# Side-chain swaps in a minibinder against a gamma-glutamylcyclotransferase family protein

Target, a gamma-glutamylcyclotransferase family protein from Pseudoalteromonas xiamenensis: MPAHLFVYGTLLKKLNLPCYRYIQKVADFVGEAKTHGVLWDLGNYPGLQVDATAGAVMGELFKLKEPLDWHELDAYEDFHPNDLAGSLYLRIETQVLLANDKPQRAWVYHYQGPMHFAKVIEHGDYALHRQTLRLPRR

Starting design, an 82-residue minibinder: MSKFVKKTMEKLKKMTAREAYEYLIERGIFPPQPPEEKQEHYKEYKKDNPNATFEDFEKDRQELRREGKKLLEKLVKEEKKQ

The site on the target was mostly loop. It included L42 and Y45, a stretch from D78 to Y89 bearing the acids D78 and D83, and a segment from Y111 to F117. The binder faced it with helix 2, the proline-rich loop that follows, and parts of helices 3 and 4.

Every structure here was computed, and every binding outcome was inferred from those models without any measurement. Each variant was made from the baseline, the best design at that point, and compared with it.

## Variant 1: A17->V + Q62->M

Binder A17, in helix 2, rested against target F117, and Q62, in helix 4, lay against target H80 and G86. Together the swaps were predicted to weaken binding, so the starting design remained the baseline.

V17 still met F117, and M62 kept both neighbors while adding target D83. Binder P34 moved from target Y45 to Y76. Methionine offers an aspartate no hydrogen bond and may have suited this polar patch poorly, but either swap could have been responsible.

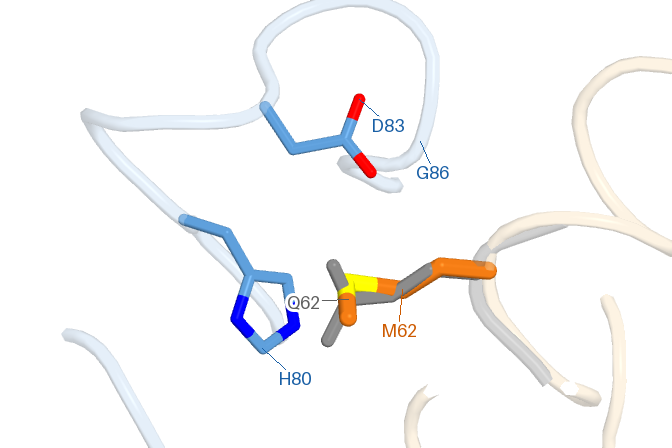
Q62->M beside target H80, D83 and G86, with the old side chain in gray, the new one in orange and target residues in blue. In every panel, a dashed line is a polar contact in that particular model; the text follows the consensus of the predictions, so the two can differ.

## Variant 2: I25->K + E58->K

Binder I25, in helix 2, had no steady partner on the target, while E58, in helix 4, sat near the like charge of target D78. Predicted binding was improved, and both lysines entered the baseline.

Neither lysine made a lasting contact, though binder Q62 gained a hydrogen bond to target D83. Relief of the repulsion between E58 and D78 is a plausible reason, although the pair did not reveal each swap's share.

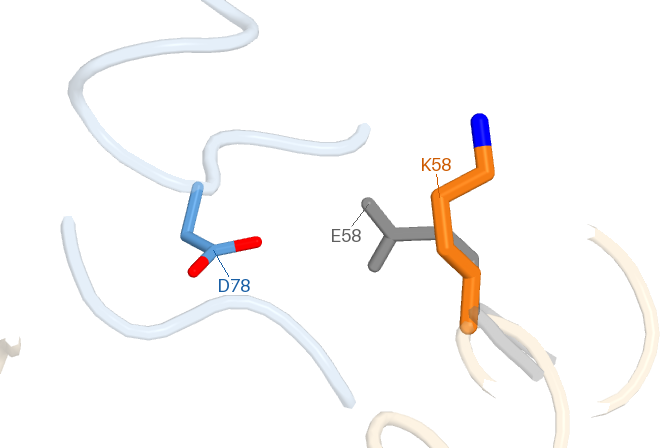
E58->K shown with target D78.

## Variant 3: E36->I + R65->W

Binder E36, in helix 3, only grazed target R138. R65, in helix 4, formed a salt bridge with target D78, hydrogen-bonded to the G86 backbone and lay against G86 and L88. Computed binding went down sharply, and the pair was dropped.

The variant could not be placed on the target with confidence. A rigid, neutral tryptophan may have fitted badly where the flexible arginine had reached, but a cost from I36 could not be excluded.

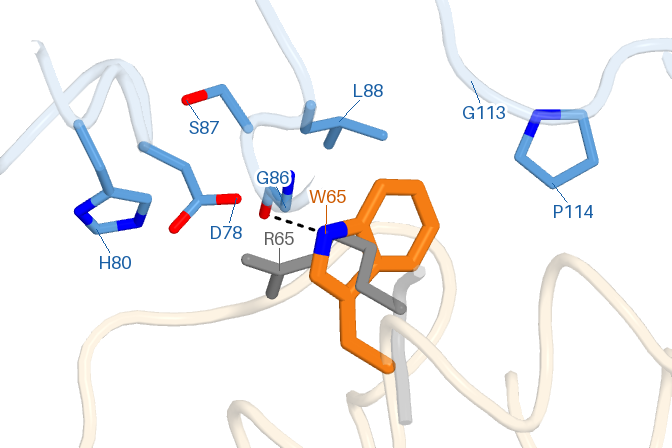
R65->W among target D78, H80, G86, S87 and L88.

## Variant 4: P34->I + L72->K

Binder P34, in the loop, leaned on target Y45, and L72, in helix 4, on target P114. The combination was computed to be strongly unfavorable and was set aside.

No reliable pose emerged. Lysine would bring a charge to a nonpolar contact, and losing the proline could loosen the loop, so either change might account for the result.

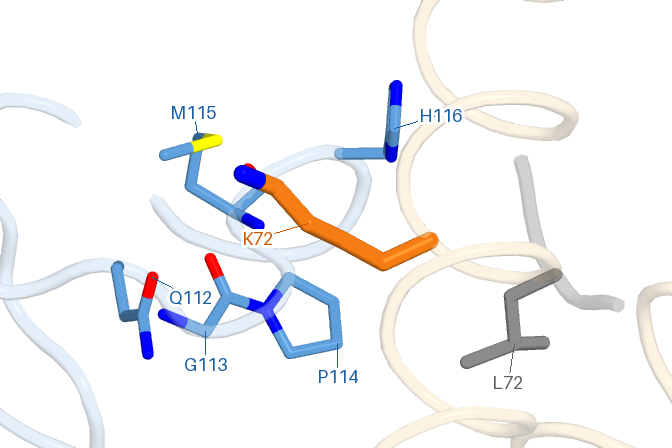
L72->K near target Q112, P114 and H116, with the variant laid onto the earlier design's pose.

## Variant 5: Y21->K + P32->L

Binder Y21, in helix 2, covered target P114 and F117. P32, in the loop, nestled among target L42, Y45, L88 and Y89. These swaps were predicted to diminish binding greatly, and neither was kept.

K21 reached only F117, and L32 gave up L42 while meeting the target acids E77 and D78. Binder R18 lost F117, and R65 lost its hydrogen bond to the target G86 backbone. A charge on a nonpolar patch and a greasy side chain beside acids both looked like possible mismatches.

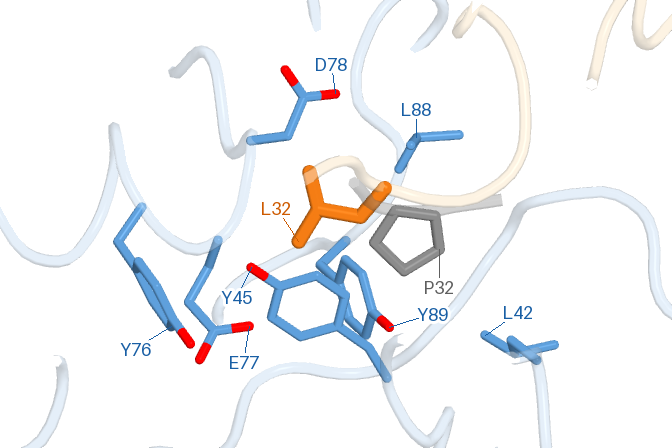
P32->L with target L42, Y45, E77, D78, L88 and Y89.

## Variant 6: Q62->H

Binder Q62 touched target H80 and G86 and hydrogen-bonded to D83. With histidine there, predicted binding was reduced, and glutamine stayed.

H62 hydrogen-bonded to H80 but no longer engaged D83 or G86. Glutamine's flexible amide probably spanned this patch better than a ring could, and it also offers the hydrogen bonding that methionine had lacked.

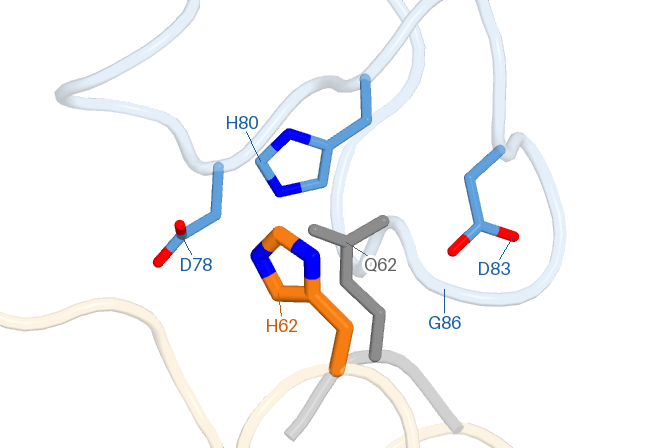
Q62->H with target D78, H80, D83 and G86.

## Variant 7: E36->D + R66->L

Binder E36 made only glancing contact with target R138, whereas R66, in helix 4, paired with target D83 and rested on A85. The swaps were predicted to weaken binding severely, leaving the baseline as it was.

The model gave no trustworthy arrangement of the complex. Leucine cannot form the salt bridge to D83, which made it the likelier cause, though the shorter acid at 36 was never tested alone.

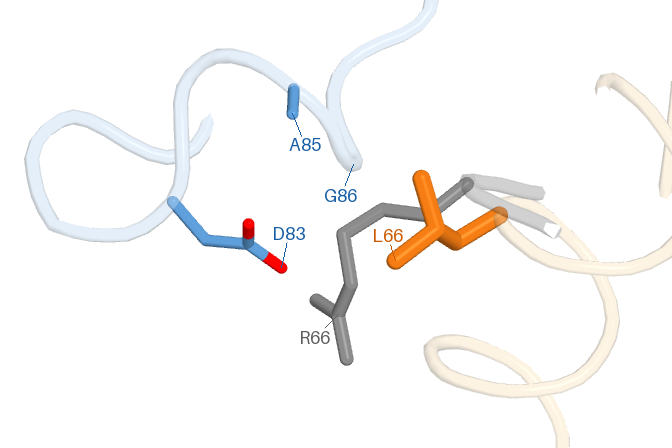
R66->L next to target D83, A85 and G86.

## Variant 8: E37->K + R65->H

Binder E37, in helix 3, brushed target N44, and R65 held target D78, G86 and L88. Predicted binding was essentially unchanged, and the variant was not adopted.

K37 skimmed target R138. H65 lost the salt bridge but still packed against D78, G86 and L88 and kept the hydrogen bond to the G86 backbone. Fit and hydrogen bonding may therefore matter more than charge at 65, unless K37 offset a loss.

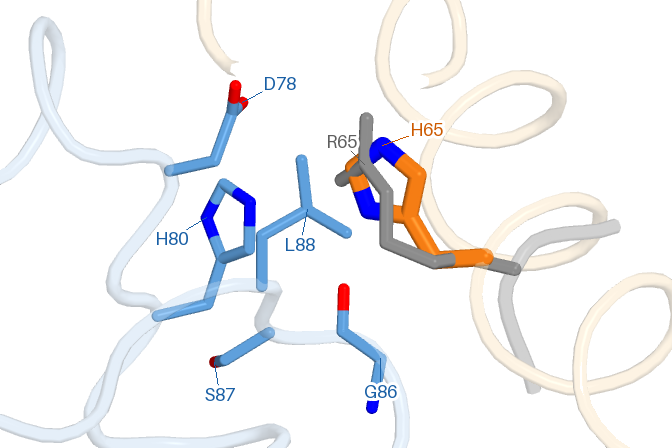
R65->H with target D78, H80, G86, S87 and L88.

## Variant 9: Y21->I + R61->Q

Binder Y21 lay over target P114 and F117, and R61, in helix 4, formed a salt bridge with target D78. Computed binding dropped steeply, so both original residues were retained.

I21 still touched both partners, but Q61 had no stable contact. Binder P32 also left target Y45, and Q62 left G86. The missing salt bridge and the missing aromatic ring were both candidate causes.

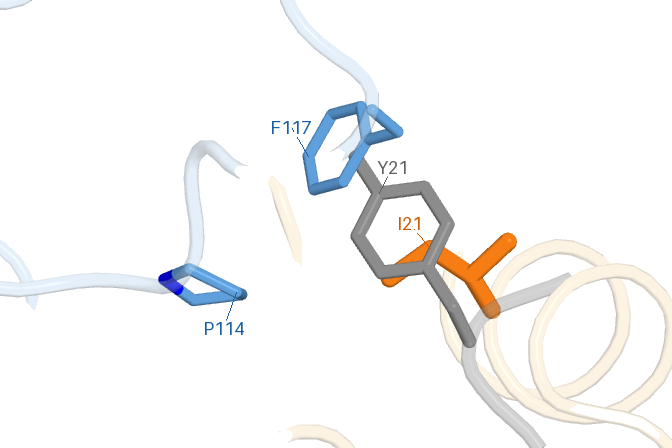
Y21->I against target P114 and F117.

## Variant 10: E37->M

Binder E37 sat at the fringe of the interface, in slight contact with target N44. Methionine was predicted to boost binding and was carried forward.

M37 had no consistent target partner, and the only gain was binder K69 against target G113. The contacts did not explain the result well. Removing a negative charge near a site with several acids may have helped.

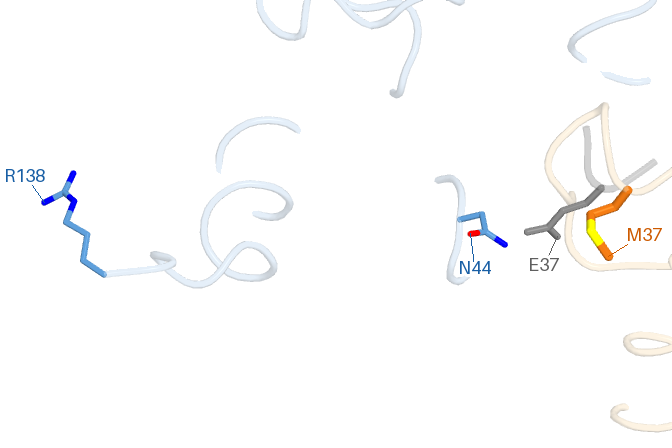
E37->M with target N44 and R138.

## Variant 11: Y21->I

In the updated baseline, binder Y21 rested on target F117. Made alone, the isoleucine swap was computed to be highly unfavorable and was discarded.

I21 kept F117, but binder R18 lost it, Q62 lost target G86 and K69 lost G113. Binder F30 and P31 picked up new contacts. A short, branched side chain probably could not replace the broad face of tyrosine, and this swap could have sufficed for the decline in variant 9.

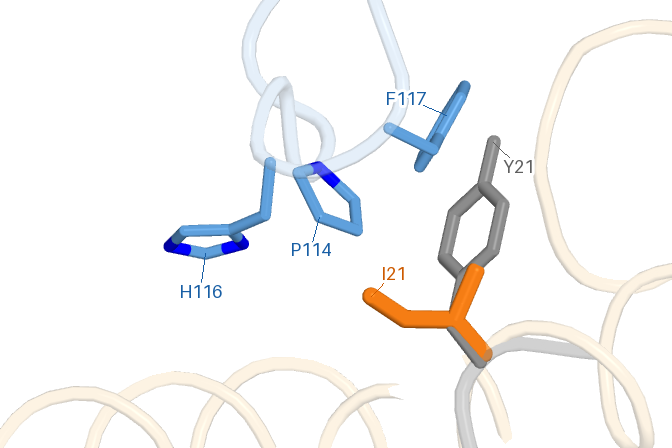
Y21->I with target P114, H116 and F117.

## Variant 12: P31->V + P32->S

In the binder loop, P31 lightly touched target L42, L88 and Y111, while P32 packed against L42, Y45, L88 and Y89. The double swap was predicted to strengthen binding and became the baseline.

V31 settled onto L42 and Y45, and S32 kept only Y45. Binder K25 now hydrogen-bonded to the target L42 backbone, the backbone of F30 bonded to target Y111, and K38 formed a salt bridge with target D78. A few packing contacts elsewhere were lost. Removing the adjacent prolines may have let the loop seat differently, though neither swap could be credited separately.

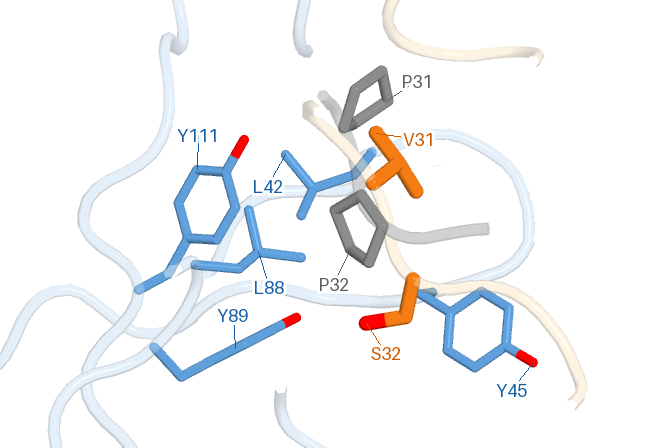
P31->V and P32->S among target L42, Y45, L88, Y89 and Y111.

## Variant 13: I29->E

Binder I29, in the loop, made only marginal contact with target L88. Predicted binding was greatly reduced by glutamate, and isoleucine remained.

E29 was just as marginal. Binder K25 lost its bond to the target L42 backbone, although S32 gained hydrogen bonds to target Y45 and E77. These changes hardly explained so large an effect. I29 may have supported the loop from within the binder, or the added negative charge may have been costly.

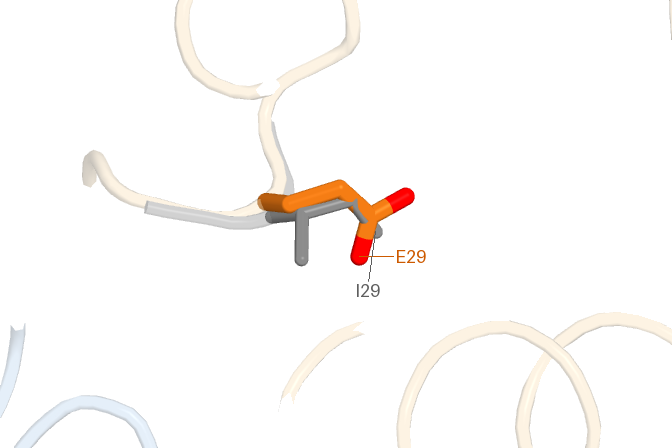
I29->E, with no target residue close enough to be drawn.

## Variant 14: F30->M + Q33->Y

Binder F30 packed against target P114 and bonded through its backbone to Y111. Q33, in the same loop, just reached target Y45. Computed binding went down by a wide margin, and the swaps were not kept.

M30 preserved both interactions, and Y33 only skirted target N44 and Y45. Binder K38 lost its salt bridge to target D78, while V76 gained F117. Methionine may have been a poorer partner for proline than an aromatic ring, or Y33 may have disturbed the loop.

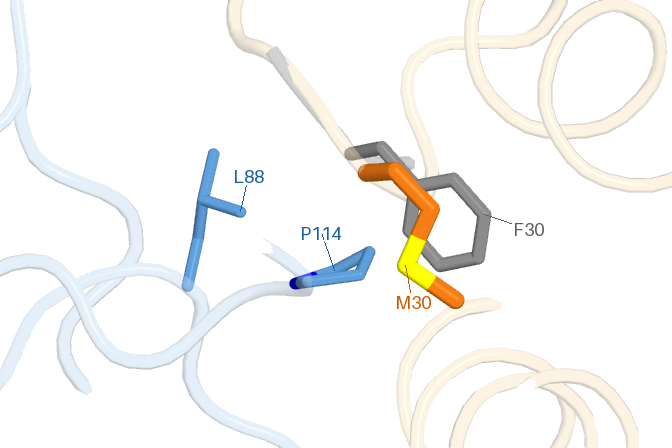
F30->M with target L88 and P114.

## Variant 15: Y21->Q

Binder Y21 spanned target P114 and F117. Glutamine was predicted to diminish binding, so tyrosine stayed.

Q21 held only P114. In the binder loop, F30 lost its bond to target Y111 and V31 lost L42, while S32 gained target Y76 and E77. Since nonpolar isoleucine had also fared poorly, the ring's size and shape seemed to matter more than hydrophobicity alone.

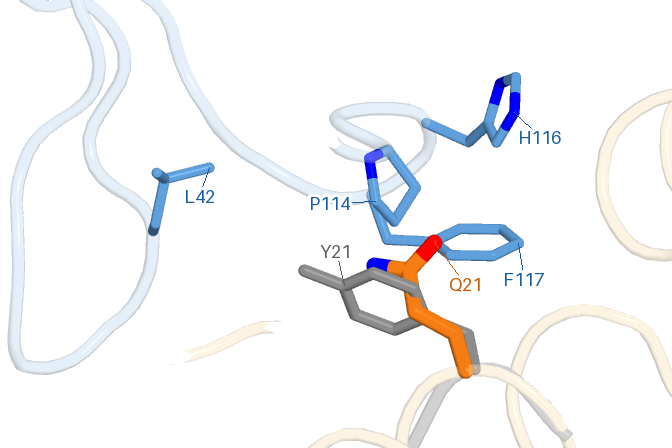
Y21->Q with target L42, P114, H116 and F117.

## Variant 16: K25->I

Binder K25 donated a hydrogen bond to the target L42 backbone. Restoring the starting isoleucine was computed to be unfavorable, and lysine was retained.

I25 scarcely reached L42 and had no side-chain donor, which probably explained the loss despite a new contact between binder P35 and target Y22. This supported lysine in the altered loop setting but did not settle its role in variant 2, where the bond was absent.

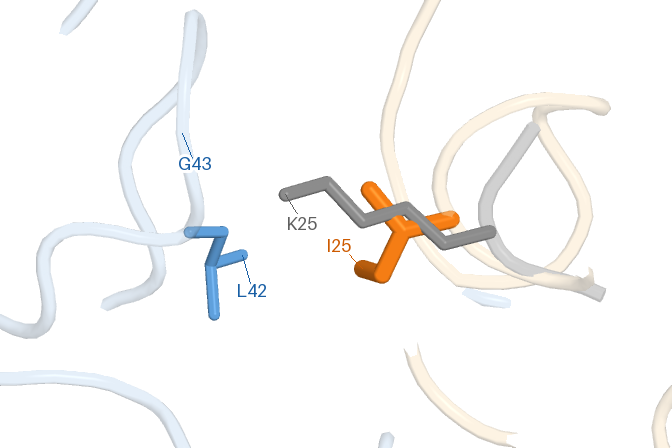
K25->I beside target L42 and G43.

## Variant 17: Y21->M + R65->S

Binder Y21 sat on target P114 and F117. R65 bridged to target D78, bonded to the G86 backbone and lay along S87 and L88. The pair was predicted to weaken binding drastically and was left out.

The binder's position on the target became uncertain. Methionine lacked the ring, like every other replacement at 21, and serine was probably too short to span the partners of R65. Their separate costs were unknown.

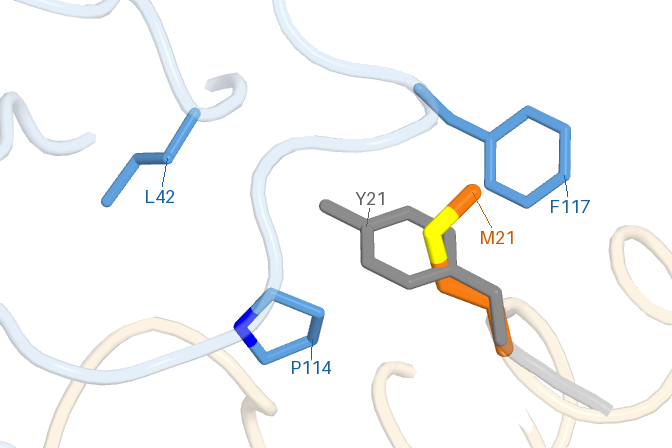
Y21->M with target L42, P114 and F117, the variant laid onto the earlier design's pose.

## The final design

The best design overall was variant 12, carrying I25->K + P31->V + P32->S + E37->M + E58->K. Its predicted binding was greatly improved over the start, and its interface was modelled with confidence.

Final sequence: MSKFVKKTMEKLKKMTAREAYEYLKERGIFVSQPPEMKQEHYKEYKKDNPNATFEDFKKDRQELRREGKKLLEKLVKEEKKQ

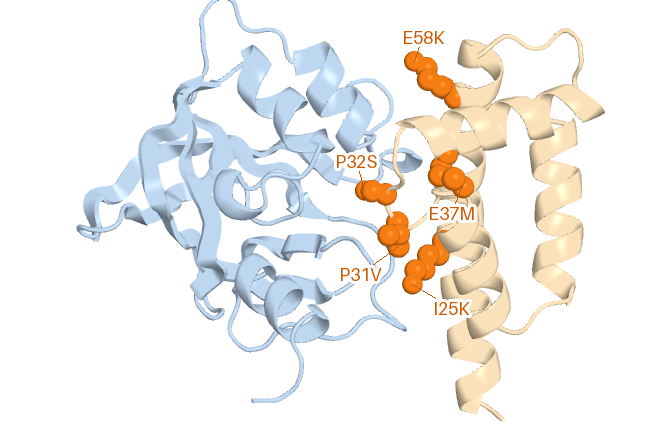
The whole final complex, with the target in pale blue, the binder in pale orange and side chains that differ from the start as orange spheres.

## What this target wants from a binder

On target P114 and F117, the predictions favored an aromatic ring at binder position 21, where tyrosine outperformed both isoleucine and glutamine in single swaps. Binder A17, R18, F30, L72 and V76 completed the cover of the P114 to F117 segment. Ring or nonpolar side chains at 30 and 72 looked preferable, although both were changed only in pairs.

Around target D78 and D83, the models favored positive charges and hydrogen-bond donors: binder K38, R61 and R65 toward D78, and Q62 and R66 toward D83. Position 65 appeared to need a side chain that could fit along target L88 and bond to the G86 backbone, as arginine and histidine did.

Near target L42 and Y45, the predictions favored valine and serine together at binder 31 and 32, lysine at 25 to reach the L42 backbone, and isoleucine kept at 29. They argued against glutamate at binder 29 and 37, and less directly at 58. They also disfavored giving up the ring at 21, histidine at 62 and, on the evidence of paired swaps, tryptophan or serine at 65 and leucine at 66.